Mutating a minibinder against a Bifidobacterium fermentum SHOCT domain-containing protein

Target, the SHOCT domain-containing protein: MKRSVREDVVDALKPHKVNWSNKQTLLNLSESLSSNETVTALEYVRCHKDGGYLSLSNQRILFTGMAISISLSAMRISIPISTITSVDIRGRLLRSLYISTAGQSYEFTSLSESFAQCIVNAVSEHVPQTSSGPIDSADRLLKLKQLLDAGVLTQGEYEAKASVLKSAL

Starting minibinder: SSEIDREIENLLRDVLLYRRVQKEQGKGKLPANQRDRLRKAAEYLIKNAKTPKSRRLLRRALRIYREVMSQ

A model of the two together, with the target as the first chain:
Amino acid sequence: MKRSVREDVVDALKPHKVNWSNKQTLLNLSESLSSNETVTALEYVRCHKDGGYLSLSNQRILFTGMAISISLSAMRISIPISTITSVDIRGRLLRSLYISTAGQSYEFTSLSESFAQCIVNAVSEHVPQTSSGPIDSADRLLKLKQLLDAGVLTQGEYEAKASVLKSAL
Amino acid sequence: SSEIDREIENLLRDVLLYRRVQKEQGKGKLPANQRDRLRKAAEYLIKNAKTPKSRRLLRRALRIYREVMSQ
């Protein structure tokens, strides 16, 4: 059967014009995605000593390490967006992204400002929406405040999102 | 340590990775956007690394940076 890179992955690469093409890594990424999953942004980044693609889908943040050879496994990290408790971005031109979940933390480096902002926006929009009660709105307001304090949201972004949540209290 | 030192460490780790990829996988020039970000980061750090420790670390990073960017 003929292997191909998924169209959504190809489309997500277009804004970067040309990257260090590694077709095997893009095939590995494509094959790891579920049928109801769509990649909306991706960028070549570094995780510790390994280079690879950091992808944003509607479901998760996925790091796919560059494949070195057929006989060696590349590093792979999968972080469902729903499990993320905090995001922190540091640095000026070589952005570092710090992601926390309940039991783990992750660091990715060498992100562009625009890609880092895409990640922030996705986490911010994925704040759990499963409850209509005041307690859930208060929790989401706390998360928004944490994102503001970390510098992830601007004051204007915070105020717009917060006003919607405050009205649900 | 300082935020400048952390950024210098990240530059160093980036260029070590890129040199390894260029040598081991035969990749040539970095993509234009990635090259531009590295150049701007190097220029910023040259301007802002003030302590002897920071400048020593930056000199090491810049030596490898020049190897990477010359491809």
């Amino acid at each position: 059967m003929k292997r191909s890179v998924r169209e959504d992955v190809v489309d997500a690469l277009k804004p970067h014009k040309v990257n260090w093409s590694n077709k095997q890594t893009l095939l590995n990424l494509s094959e790891s995605l579920s049928s109801n999953e769509t990649v909306t942004a991706l960028e070549y980044v570094r995780c510790h000593k390994d280079g690879g693609y950091l992808s944003l889908s509607n479901q998760r943040i996925l790091f796919t390490g560059m494949a070195i050879s057929i006989s060696l496994s590349a590093m792979r990290i999968s972080i469902p967006i729903s499990t993320i408790t905090s995001v922190d971005i540091r640095g000026r031109l070589l952005r570092s992204l710090y992601i926390s979940t309940a039991g783990q933390s992750y660091e990715f480096t060498s992100l562009s400002e625009s890609f880092a902002q895409c990640i922030v926006n996705a986490v911010s929009e994925h704040v759990p929406q499963t409850s209509s009660g005041p307690i859930d709105s208060a929790d989401r307001l706390l998360k928004l405040k944490q994102l503001l304090d970390a510098g992830v949201l601007t004051q204007g972004e915070y105020e717009a999102k917060a006003s919607v949540l405050k009205s649900a209290l | 340590s300082s935020e400048i030192d952390r950024e210098i460490e990240n530059l160093l780790r980036d260029v070590l990775l890129y040199r390894r990829v260029q040598k081991e996988q035969g990749k040539g020039k970095l993509p234009a956007n990635q090259r531009d970000r590295l150049r701007k980061a190097a220029e910023y750090l040259i301007k802002n690394a003030k302590t002897p420790k920071s400048r020593r670390l930056l000199r090491r990073a810049l030596r490898i940076y020049r190897e990477v960017m010359s491809q």

All complexes here were modeled, and every binding outcome is a prediction drawn from them, not a measurement.

1. The first round paired R13Q in binder helix 1 with Q34F in helix 2. R13 had lain against target R46, while Q34 had grazed target Y44. The pair ranked better and became the incumbent, the design to build on. Q13 still met target R46, and F34 packed against target Y44. Relief of charge repulsion, added aromatic packing, or both could explain the gain.

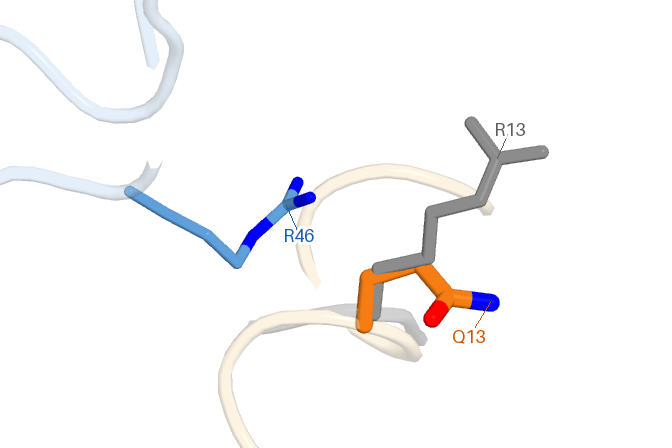
R13Q beside target R46, with the old side chain gray, the new one orange and target residues blue. Each close-up shows one of several predicted models, with close polar atoms joined by dashes; the discussion ignores those that don't recur across predictions.

2. E3K and E7V replaced two acids in helix 1. E3 had only brushed target G91, whereas E7 had hydrogen-bonded to the backbone of target R92 and L94. The calculation strongly disfavored the pair. No reliable pose emerged, but valine cannot make those side-chain hydrogen bonds, a plausible cause.

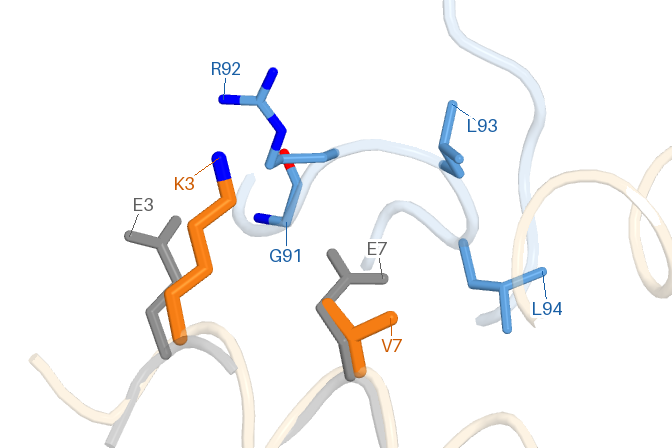
E7V and E3K overlaid on the earlier pose, near target G91 to L94.

3. E3L and E7Q changed the same two residues facing the target's G91–L94 loop. This variant ranked far worse. L3 found no lasting contact, and Q7 merely skimmed target G91 and R92. Since glutamine has similar reach, the loop may prefer a carboxylate, although losing E3 could also have mattered.

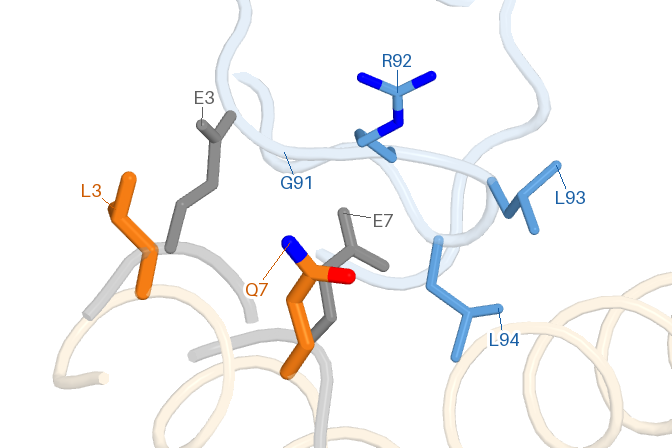
E7Q and E3L with target G91, R92, L93 and L94.

4. Next came binder mutations P31Q and Y44D. The loop proline had rested on target V18 and Y44, and the helix 2 tyrosine on target R92 and L93. The result was computed to be unfavorable. Q31 kept both partners and D44 formed a salt bridge with target R92, but binder E7 and N10 lost contacts with target L94, perhaps outweighing the new charge pair.

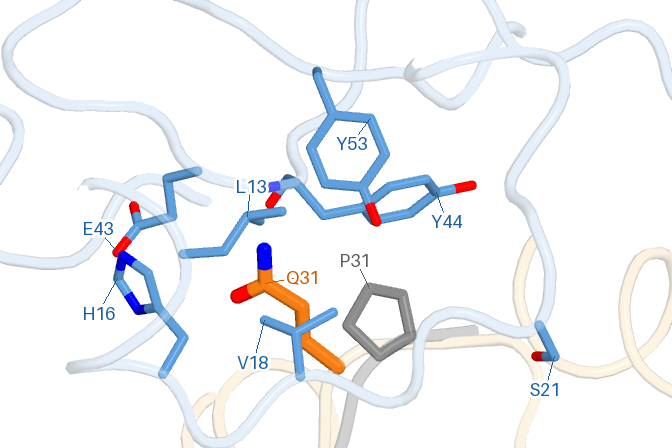
P31Q among target H16, V18, Y44 and Y53.

5. E7D shortened the glutamate bonded to the target loop, and A41G removed a helix 2 methyl group that sat on target L94. Together they were predicted to be deleterious. D7 hardly reached target G91, and G41 only grazed target L93 and L94. Both replacements were probably too short.

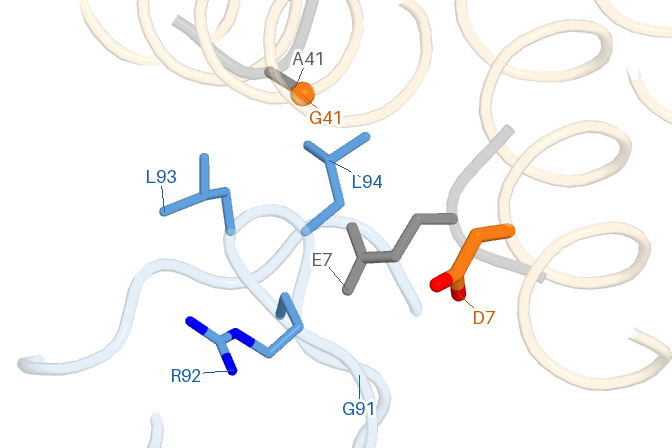
E7D and A41G beside target G91 to L94.

6. V21R was combined with R37G. V21 had touched target M66 and I68, while R37 had salt-bridged target E43 and bonded to the backbone of target Y44 and S110. The design ranked far worse and could not be placed with confidence. Removing arginine's polar network, or pushing a charge into a hydrophobic patch, could each be responsible.

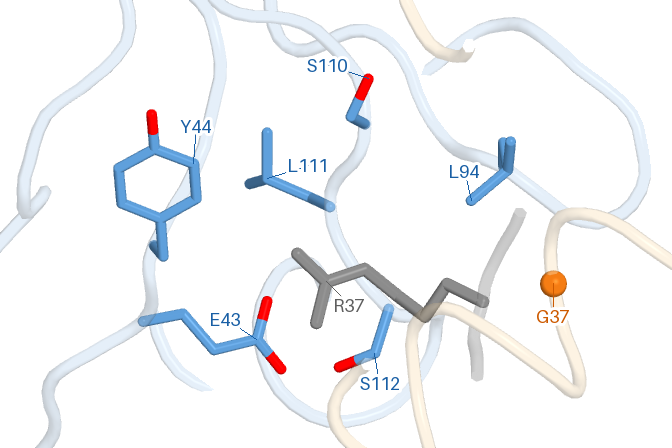
R37G with target E43, Y44, S110 and S112.

7. This round made D14H and F34N. D14 had a salt bridge to target R46 and a hydrogen bond to target S110, and F34 lay on target Y44. The calculation disfavored the change. H14 contacted target R46, L94, T109 and S110, and N34 bonded to the backbone of target Y44. These apparently did not make up for the salt bridge, the ring packing and binder E7's backbone bonds, all of which were lost.

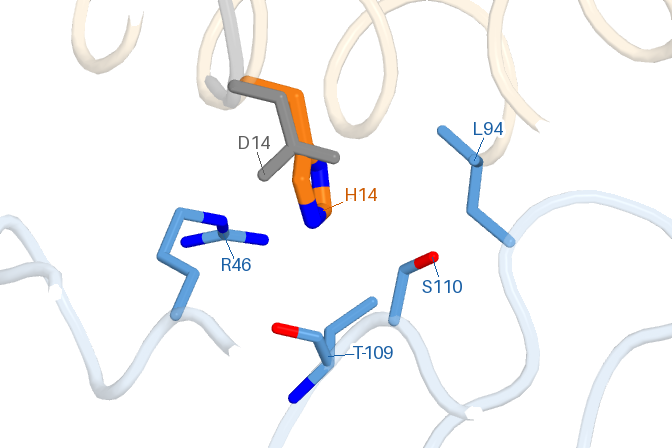
D14H among target R46, L94, T109 and S110.

8. D14F put a ring in place of the acid paired with target R46, while F34Y added a hydroxyl to the ring on target Y44. The prediction was strongly deleterious. With no dependable pose, contacts could not explain it, though losing the salt bridge seems the more drastic chemical change.

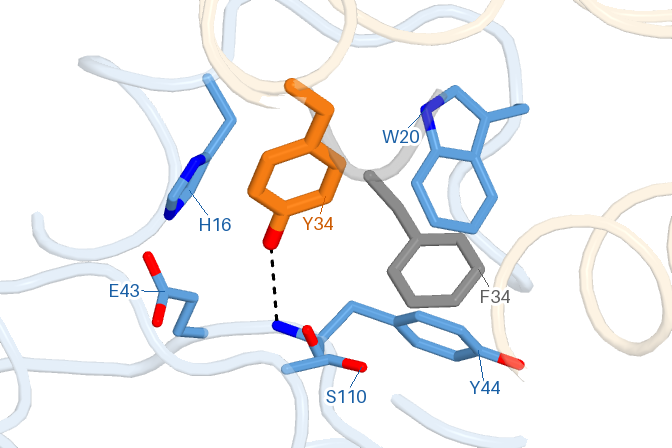
F34Y near target H16, W20, E43 and Y44.

9. E24A trimmed a helix 1 residue lying on target I68, and N33S a helix 2 residue touching target V18. The calculation favored the pair, which joined the incumbent. A24 kept only slight contact with target I68, while S33 hydrogen-bonded to target H16 and binder P31 gained target Y53. The new bond may have helped, as may removing a charge beside isoleucine.

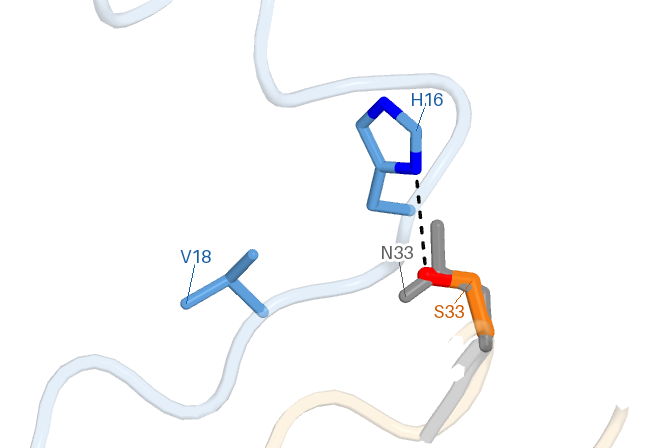
N33S with target H16 and V18.

10. A32E and K53R followed. A32 had lightly touched target H16 and K17, and K53, in helix 3, had no stable target partner. The effect was predicted to be neutral, so the incumbent stayed. E32 lay against target K17 and made a backbone-to-backbone bond with target H16. Such bonds need no particular side chain, so glutamate may have added little.

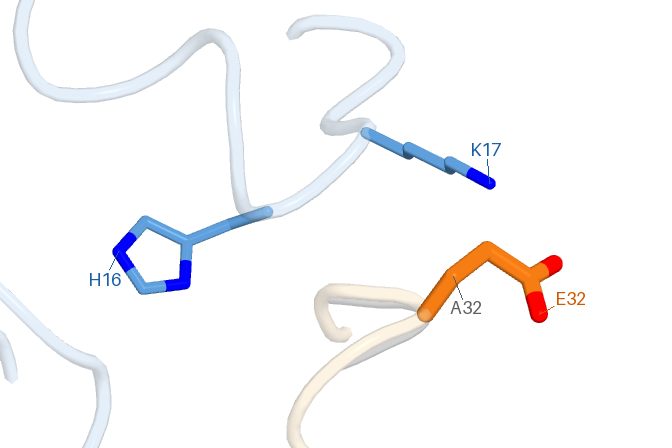
A32E beside target H16 and K17.

11. A32E, at the edge of target H16 and K17, was then paired with Y18F, at a helix 1 position lacking steady target contact. This combination ranked worse. Neither new residue engaged the target consistently, and binder P31 lost target Y53. Given the previous round, suspicion falls on Y18F or the pairing, but the contacts offer no clear mechanism.

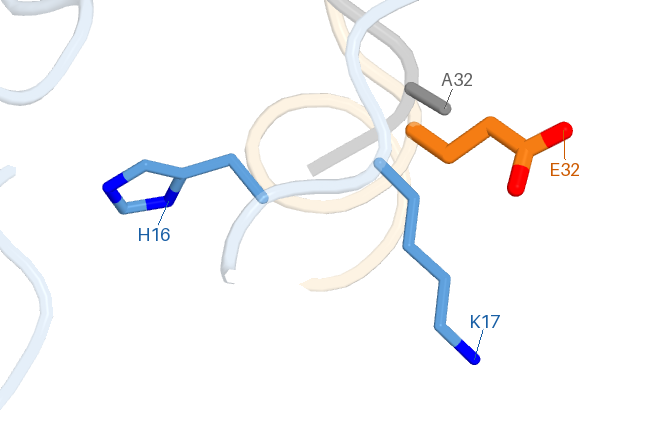
A32E with target H16 and K17.

12. E7R reversed the charge of a residue by then bonded to the backbone of target R92, L93 and L94, and F34T removed the ring on target Y44. The pair was computed to be highly unfavorable. The binder adopted a different pose, with R7 on target L94 and T34 just reaching target S21. Losing two anchors together probably let it shift.

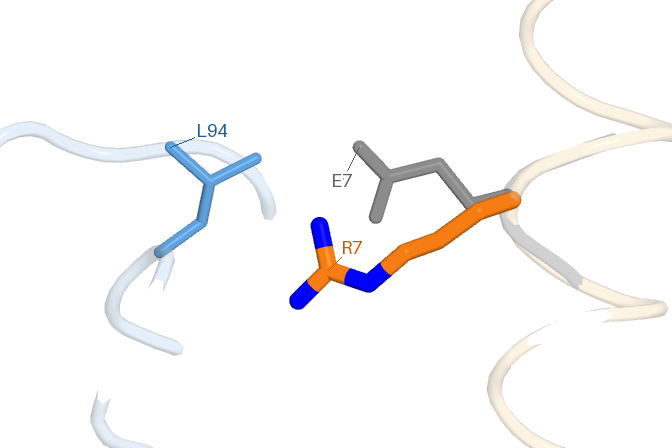
E7R near target L94, with the old binder overlaid on the variant's pose.

13. L17F enlarged a helix 1 leucine touching target Y44, R46 and G51, and F34Y altered the ring on target Y44. The variant ranked about level and was not kept. F17 additionally reached target D50 and I68, and Y34 retained its partner, but binder N10 and Q13 lost contacts with target R46. Gains and losses may have canceled.

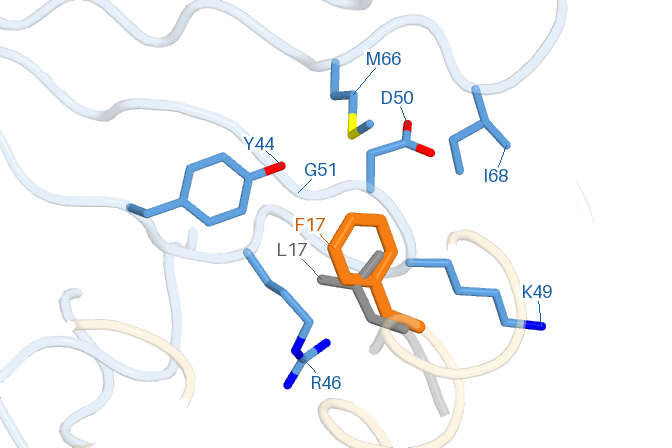
L17F among target Y44, R46, D50, G51 and I68.

14. Q13E and Q25M replaced two helix 1 glutamines. Q13 had leaned on target R46, and Q25 had hydrogen-bonded to target N22 and the backbone of target A67. Predicted to be beneficial, both mutations entered the incumbent. E13 added a salt bridge to target K49, while M25 settled against target N22, M66 and I68. Charge complementarity and hydrophobic packing are both plausible contributors.

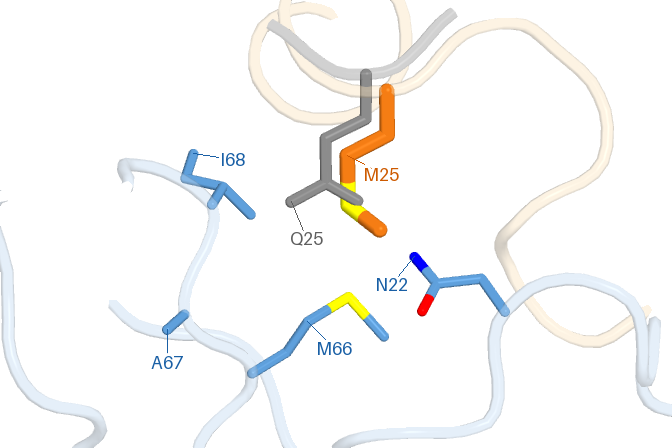
Q25M with target N22, M66, A67 and I68.

15. E7W and A41L added bulk where E7 held the target loop's backbone and A41 met target L94. The calculation heavily disfavored them. W7 lay on target G91 and R92 without the hydrogen bonds. L41 still touched target L94, but binder N10 and L11 no longer did. Lost bonds and crowding probably combined.

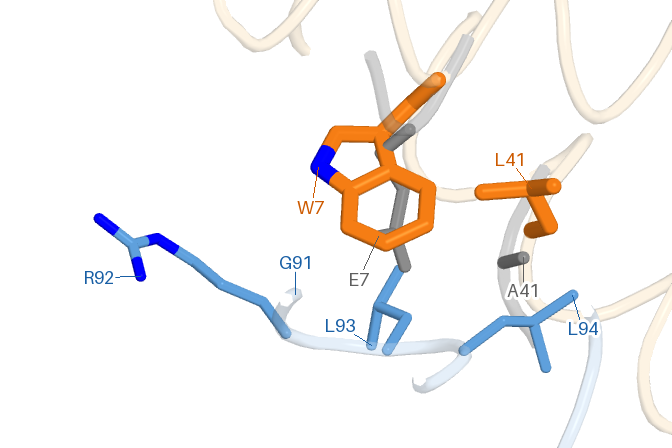
E7W and A41L beside target G91 to L94.

16. M25D, at the methionine covering target N22, M66 and I68, was paired with A41L, at the alanine on target L94. The design ranked worse. D25 made no lasting contact, and although L41 kept target L94, binder E7 lost its bonds to target L93 and L94. Aspartate likely suited the hydrophobic patch poorly, and leucine may have disturbed the loop.

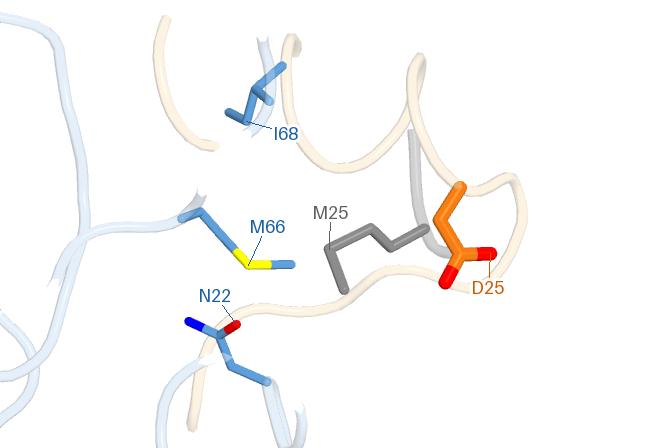
M25D near target N22, M66 and I68.

The best design came from round 14. It carried R13E (by way of glutamine), E24A, Q25M, N33S and Q34F, and ranked far better than the start, with a confidently predicted interface.

Final sequence: SSEIDREIENLLEDVLLYRRVQKAMGKGKLPASFRDRLRKAAEYLIKNAKTPKSRRLLRRALRIYREVMSQ

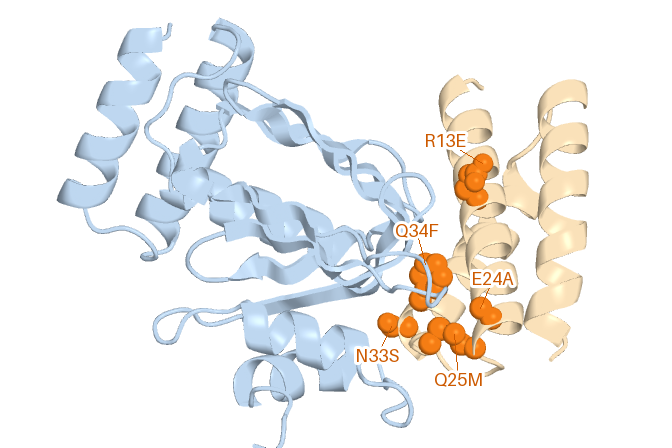
The final complex, with the target pale blue, the binder pale orange and side chains that differ from the start as orange spheres.

The predictions favor three acids along binder helix 1: E7 for the backbone of target R92–L94, D14 for target R46, and E13 for target K49. They favor hydrophobic binder V21 and M25 at the target's M66/I68 patch, and binder L11, L38 and a small A41 around target L94. In helix 2, they favor a small polar S33 by target H16, an aromatic ring at 34 against target Y44, and R37 to engage target E43 and the nearby backbone.

The calculations argue against replacing binder E7 or D14, removing R37, charging positions 21 or 25, or resizing A41. Because mutations came in pairs, these single-position preferences are inferences. The most consistent is binder E7, where every variant carrying a replacement ranked worse.